Designing a minibinder for a Methanomethylovorans regulator

The binder covers a largely helical surface of a putative transcriptional regulator from Methanomethylovorans, where nonpolar side chains lie among charged ones. The binder has 68 residues and meets this surface with two helices.

Target: MEQEVAIDENEIKQMCNLFKVLSSPIRLRIAYYLSKQDYCVEALVHALNEKQNLVSHHLSVMKQNGAVDSYRNSRYTYYRLKPEVSQLLNRKN

Starting binder: QEEEEEEELLFFIEEILAALTRALFKFRPLFRRNKNGRSRRRLRRVIRIIEESIENFREFIEEFREEQ

Predicted starting complex, target first:
């Protein structure tokens, strides 16, 4: 009866948000670095050669839109691409 | 060094384009088959966003290659 409506609304929303987020030059560069390994904010600041508050802002935007997650490791907060984002970009092999 | 990173970034963008293309191939058939008006409007919006994203990323690549 509802077989024709087998579209995952969350998947659609996540996909739309992801590509809008990545359409920014700085967020695209952040995603590039995170596709290779997890980074703490200080390491990303160094890799991007940008100001910390700018990098933190864009990480917050990416987290709010489901592109990244954060976790604590010792005294540092690390960021990573969410698994579904990595899979979509054919990463994590 | 810097040139190697730029090539890796270009490849990363191409991987994004491949993912967008796969998404387009997934959603266009669903749009054609779906008869529910609300679902059709949502799918059309998603397809439009994907198409616009593809054009934006192609422009990134073109600007990058022109700098070479």
């Amino acid at each position: 009866m509802e077989q024709e409506v087998a579209i995952d609304e969350n998947e659609i929303k996540q996909m739309c948000n992801l590509f809008k987020v990545l359409s920014s030059p700085i967020r695209l560069r952040i995603a590039y670095y995170l596709s290779k390994q997890d980074y703490c904010v200080e390491a990303l600041v160094h890799a991007l050669n940008e100001k910390q508050n700018l990098v933190s802002h864009h990480l917050s935007v990416m987290k709010q839109n489901g592109a990244v997650d954060s976790y604590r490791n010792s005294r540092y907060t690390y960021y990573r691409l969410k698994p579904e984002v990595s899979q979509l970009l054919n990463r994590k092999n | 060094q810097e040139e190697e990173e730029e090539e890796e970034l270009l490849f990363f963008i191409e991987e994004i384009l491949a993912a967008l293309t796969r998404a387009l191939f997934k959603f266009r058939p669903l749009f054609r088959r779906n008869k529910n008006g609300r679902s059709r409007r949502r799918l059309r919006r998603v397809i439009r966003i994907i198409e616009e994203s593809i054009e934006n990323f192609r422009e990134f690549i073109e600007e990058f290659r022109e700098e070479q």

All structures and outcomes here are predictions from a model, untested by experiment. Each step edits the working design, the best binder so far. Edited residues belong to the binder, and the residues they touch belong to the target.

1. Q: Glu8, in the binder's first helix, hydrogen-bonds to the target's Tyr32 and forms a salt bridge with Lys36. What does E8S do? A: Predicted binding is about the same, and the working design stands. Serine still rests against Tyr32 but makes neither polar link, suggesting that those links add little.

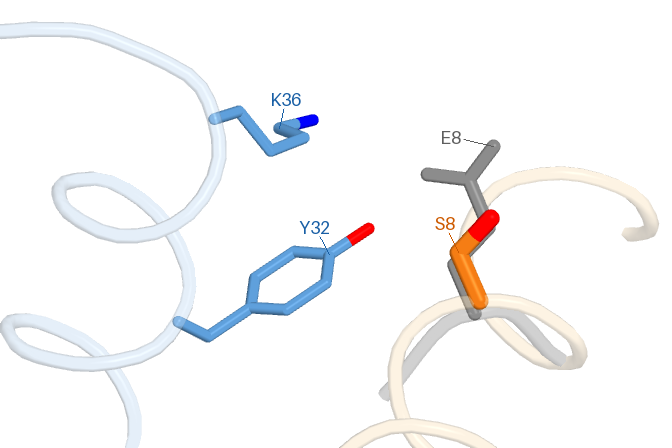
E8S beside the target's Tyr32 and Lys36, with the old side chain gray, the new one orange and target residues blue. The close-ups each come from a single predicted structure, whose polar contacts are dashed; some don't hold up in repeat predictions, and the text doesn't count them.

2. Q: Nearby, Phe12 lies against Leu28, Ala31, Tyr32 and Leu89. What if F12W is paired with E8Y, at the glutamate facing Tyr32 and Lys36? A: The pair gives a predicted loss. Tyr8 keeps only packing against Tyr32, while Trp12 leaves Leu28, reaches Ser35 and hydrogen-bonds to the Leu89 backbone. The binder shifts, perhaps to accommodate the larger rings.

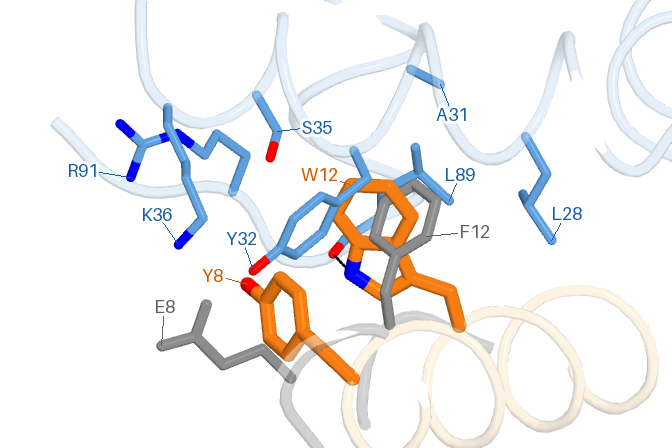
F12W and E8Y with the target's Leu28, Tyr32, Lys36 and Leu89.

3. Q: Phe27, further along the first helix, covers Ile12 and Met15. How does F27K fare? A: It is predicted to bind more weakly. Lysine keeps Ile12 but loses Met15, and several second-helix contacts go too. A charged side chain is probably a poor cover for this nonpolar patch.

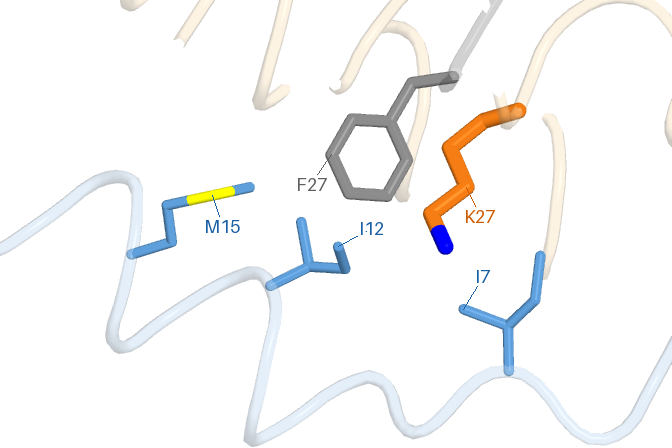
F27K near the target's Ile7, Ile12 and Met15.

4. Q: Phe11 has no lasting target contact, and Leu20 sits against Phe19. What follows from F11E with L20M? A: A predicted gain follows, and both edits enter the working design. Glu11 stays off the target and Met20 keeps Phe19, while the binder's Ile16, Ala23 and Ile50 pick up Leu22, Phe19 and Met15, respectively. Flexible methionine may let the helices settle closer, but neither edit is tested alone.

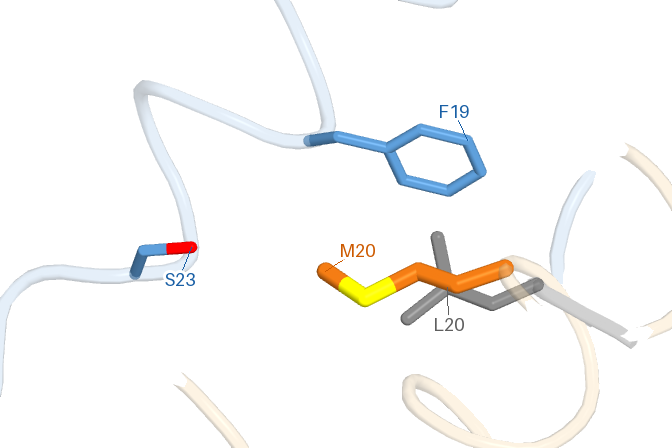
L20M beside the target's Phe19 and Ser23.

5. Q: Arg42, in the second helix, forms a salt bridge with Glu9. What happens with R42F? A: The binder is predicted to bind more tightly, and the edit is kept. The ring lies against Ile7, Glu9, Ile12 and Lys13. Covering the isoleucines and the carbon stems of the charged residues is probably worth more than the ion pair.

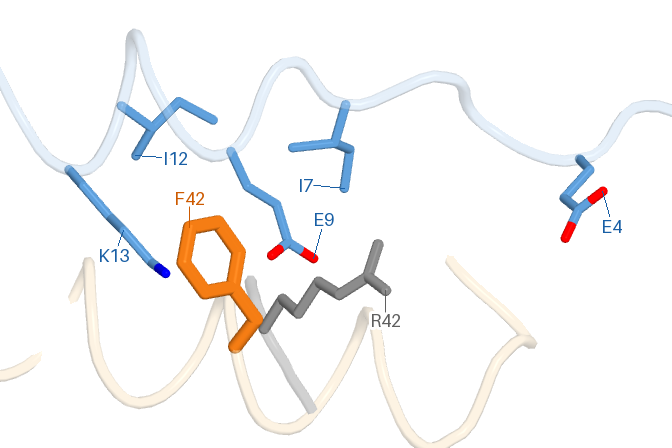
R42F among the target's Ile7, Glu9, Ile12 and Lys13.

6. Q: In the first helix, Glu15 pairs with Arg91, and Ile16 touches Leu22 and Leu89. What do E15F and I16V do together? A: The prediction hardly moves, so neither is adopted here. Phe15 trades the salt bridge for packing on Leu89 and Asn90, while Val16 loses Leu22. These changes may cancel out.

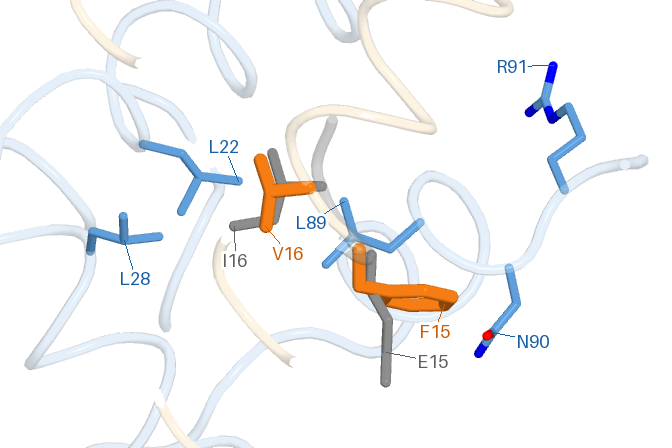
E15F and I16V with the target's Leu22, Leu89, Asn90 and Arg91.

7. Q: Phe12 now touches Leu28, Ala31, Tyr32, Ser35, Leu89 and Arg91, while Ser53 in the second helix grazes Phe19, Lys20 and Ser23. What about F12A with S53R? A: The predicted loss is large. Ala12 only brushes Leu89, and Arg53 lies against Lys20. Emptying the ring's site is a likely cause, although placing arginine beside lysine may also cost something.

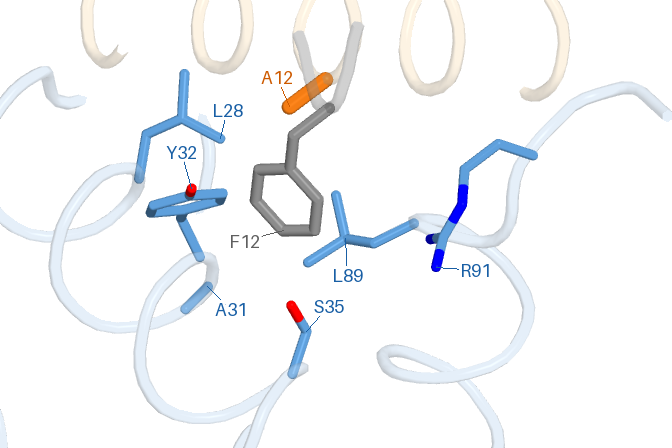
F12A amid the target's Leu28, Ala31, Tyr32 and Leu89.

8. Q: Near the binder's start, Glu5 packs against Tyr32 and Tyr33 and hydrogen-bonds to the latter; Phe57, in the second helix, meets Leu22, Ser23 and Leu28. How do E5P and F57Y fare? A: Together they are predicted to bind more weakly. Tyr57 keeps those neighbours and adds a hydrogen bond to the Leu22 backbone, but Pro5 scarcely reaches Tyr32. Losing the hold on the tyrosines may outweigh the new bond.

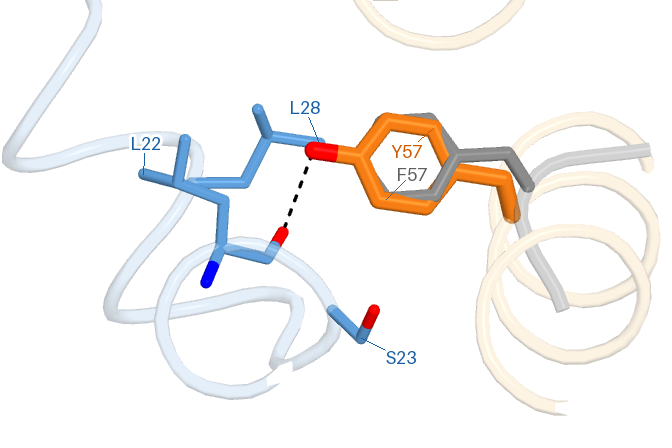
F57Y beside the target's Leu22, Ser23 and Leu28.

9. Q: Glu8 engages Tyr32 and Lys36, and Phe42 covers the patch from Ile7 to Lys13. What comes of E8K with F42L? A: The result is a predicted loss. Lys8 keeps only packing against Tyr32, and Leu42 touches only Glu9. Reduced coverage could be responsible, as could a positive charge near Lys36.

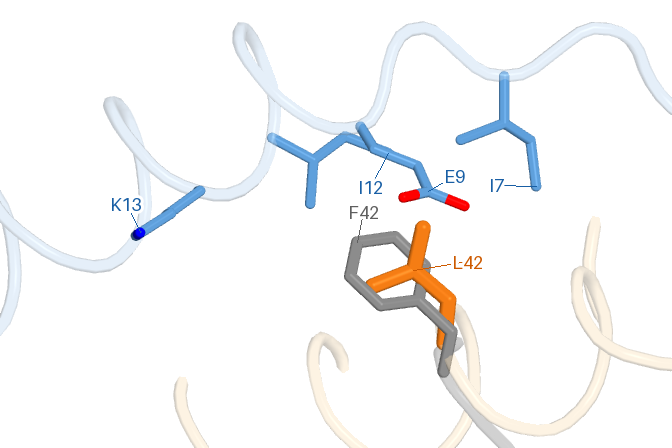
F42L with the target's Ile7, Glu9, Ile12 and Lys13.

10. Q: With Glu15 paired to Arg91 and Phe42 on that same patch, what do E15D and F42W do? A: The design is predicted to bind more weakly. The shorter Asp15 loses the salt bridge, and Trp42 keeps Ile7, Glu9 and Ile12 but not Lys13. Each may fit less well, with no replacement contact to compensate.

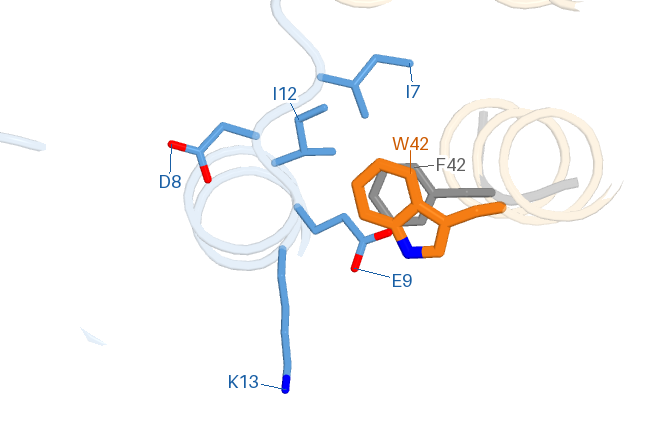
F42W near the target's Ile7, Glu9, Ile12 and Lys13.

11. Q: In the first helix, Leu9 rests on Tyr32 and Ala23 on Phe19. What is the effect of L9A with A23L? A: They bring a large predicted loss. Ala9 still touches Tyr32, and Leu23 adds Met15, which the binder's Ile50 loses. Crowding at 23 or thinner packing at 9 could contribute, but the contacts do not explain so large a drop.

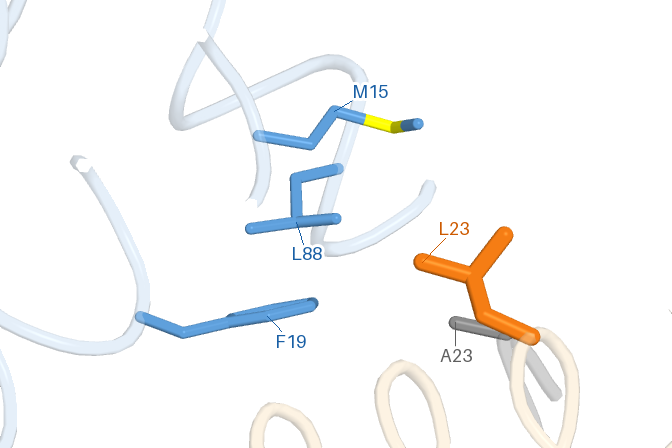
A23L beside the target's Met15, Phe19 and Leu88.

12. Q: In the second helix, Ile49 meets Cys16 and Lys20, and Phe60 spans Ser23, Ser24, Pro25 and Leu28. What about I49D with F60L? A: Predicted binding stays level, and the pair is set aside. Asp49 gives up Cys16 but forms a salt bridge with Lys20, while Leu60 retains Ser23 and Pro25. The ion pair may offset the lost packing, or that packing may matter little.

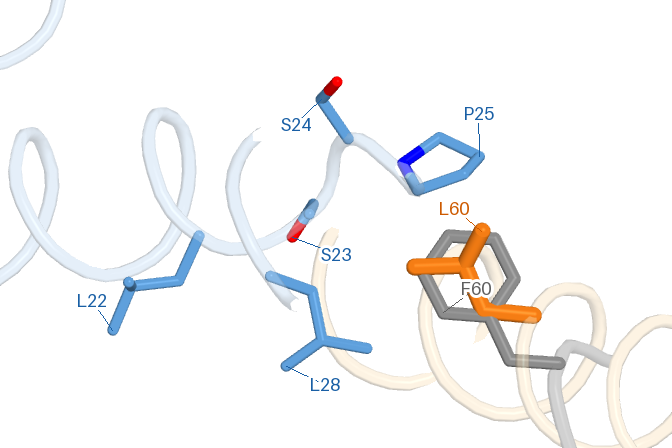
F60L with the target's Ser23, Ser24, Pro25 and Leu28.

13. Q: Gln1, at the binder's tip, has no regular contact with the target. What does Q1P do? A: There is no appreciable predicted change, and glutamine stays. Proline makes no steady contact either, which probably explains the indifference.

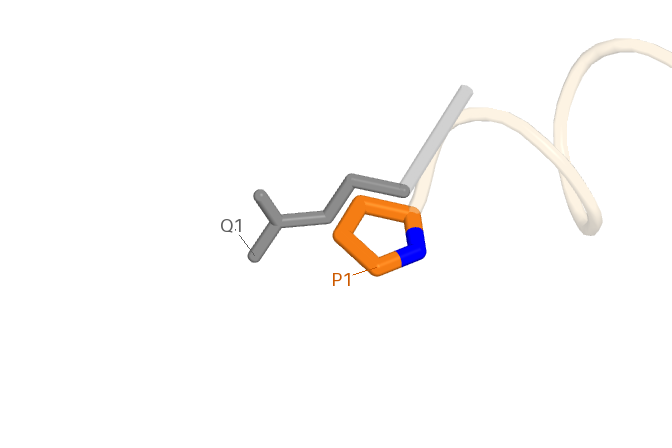
Q1P, with no target residue close enough to show.

14. Q: Arg22, in the first helix, hydrogen-bonds to the Leu88 backbone and touches Asn90. What if R22K accompanies F42L, at the ring covering Ile7 and Ile12? A: This is a predicted loss. Lys22 drops the hydrogen bond, and Leu42 touches Glu9 and Lys13 but neither isoleucine. The echo of step 9 suggests leucine covers too little, though both steps include another edit.

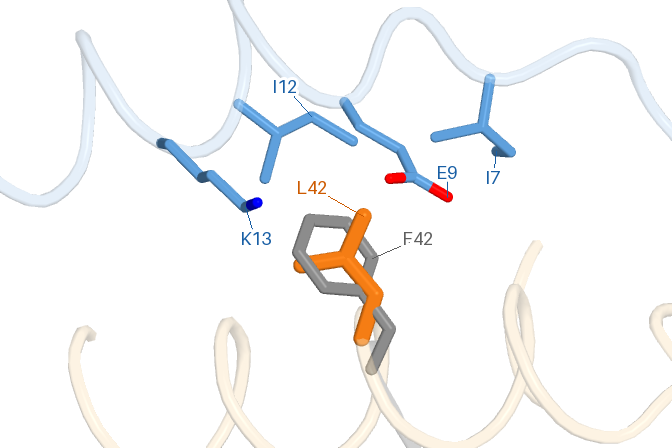
F42L facing the target's Ile7, Glu9, Ile12 and Lys13.

15. Q: Glu5 holds Tyr32 and Tyr33, and Phe42 lies across Ile7, Glu9, Ile12 and Lys13. How do E5I and F42K fare? A: The binder is predicted to bind more weakly. Ile5 merely grazes Tyr32, and Lys42 pairs with Glu9 but leaves the isoleucines. As in step 5, a salt bridge seems a poor substitute for the ring, although the edit at 5 may share the cost.

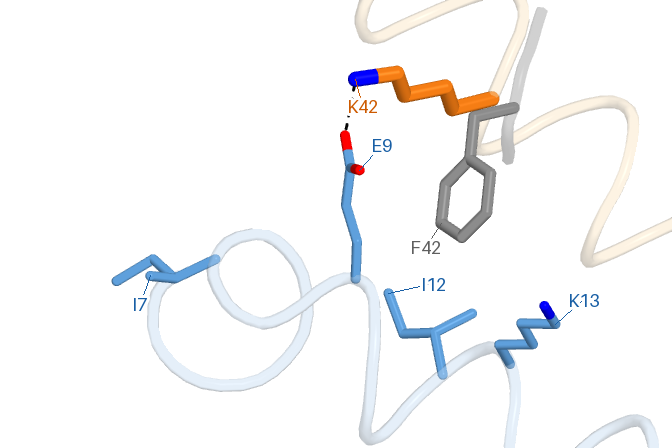
F42K beside the target's Ile7, Glu9, Ile12 and Lys13.

16. Q: In the first helix, Ile16 meets Leu22 and Leu89, and Ala19 meets Phe19 and Leu88. What do I16V and A19I do? A: They give a predicted gain and join the working design. Val16 touches its neighbours only lightly, while Ile19 keeps Phe19 and Leu88 and adds Leu89. Isoleucine plausibly fills spare nonpolar space, with valine perhaps making room.

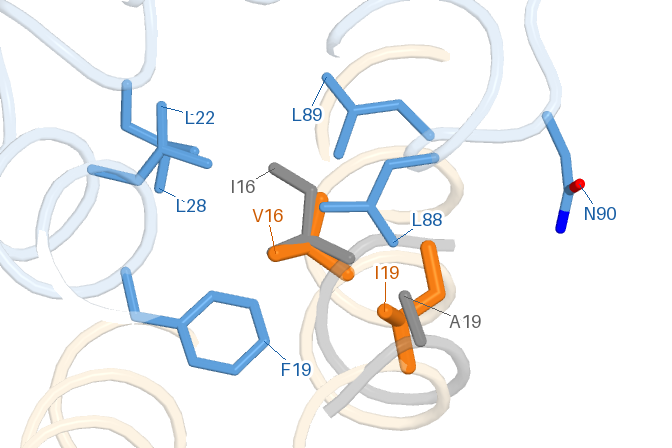
A19I and I16V among the target's Phe19, Leu22, Leu88 and Leu89.

17. Q: Late in the second helix, Phe57 touches Leu22 and Leu28, and Phe60 spans Ser23, Ser24, Pro25 and Leu28. What follows from F57V with F60V? A: The design is predicted to bind more tightly, and both edits are kept. Val57 makes only glancing contact, and Val60 retains Pro25 and Leu28. The binder's Val16 now packs against Leu22 and Leu28, and its Ser53 against Phe19, so smaller side chains may allow closer seating.

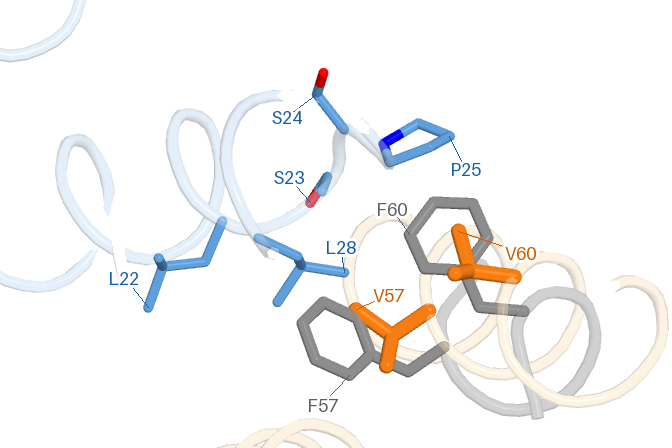
F57V and F60V with the target's Leu22, Ser23, Pro25 and Leu28.

18. Q: Gln1 and Asn34, both in binder loops, lack steady target contacts. What about Q1P with N34Q? A: Predicted binding is essentially unchanged, and neither is kept. Pro1 stays clear and Gln34 only skims Glu4, Val5 and Ile7, probably too lightly to matter.

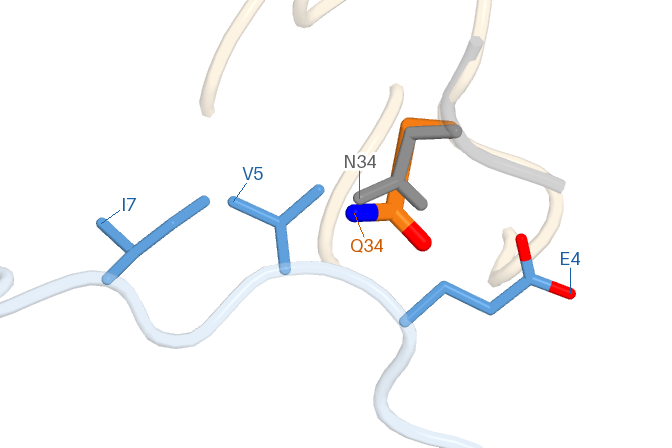
N34Q near the target's Glu4, Val5 and Ile7.

The best design is the one from step 17, carrying F11E, I16V, A19I, L20M, R42F, F57V and F60V. It is predicted to bind much more tightly than the starting binder, with a confidently modelled interface.

Final binder: QEEEEEEELLEFIEEVLAIMTRALFKFRPLFRRNKNGRSRRFLRRVIRIIEESIENVREVIEEFREEQ

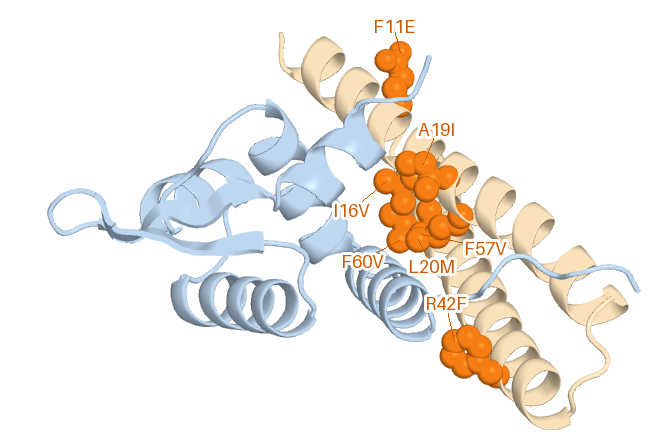
The final complex, with the target pale blue, the binder pale orange and side chains that differ from the start as orange spheres.

The predictions favor well-fitted nonpolar coverage of this target. The clearest preferences, from single edits, are for phenylalanine at binder positions 27 and 42, over the target's Ile12 and its neighbours. Paired edits support Phe12 against the target's Ala31, Tyr32 and Leu89, and Ile19 and Met20 against its Phe19. They also favor keeping Glu5 and Leu9 beside the target's Tyr32, with compact side chains at binder positions 16, 23, 57 and 60.

The predictions argue against positive charges at binder positions 27 and 42 and, less directly, against alanine at 12 or tryptophan at 12 or 42. The salt bridges to the target's Glu9 and Lys36 appear dispensable, and the loop edits make little difference. The modelled interface rewards side chains sized to its nonpolar patches more than it rewards bulk or charge pairing.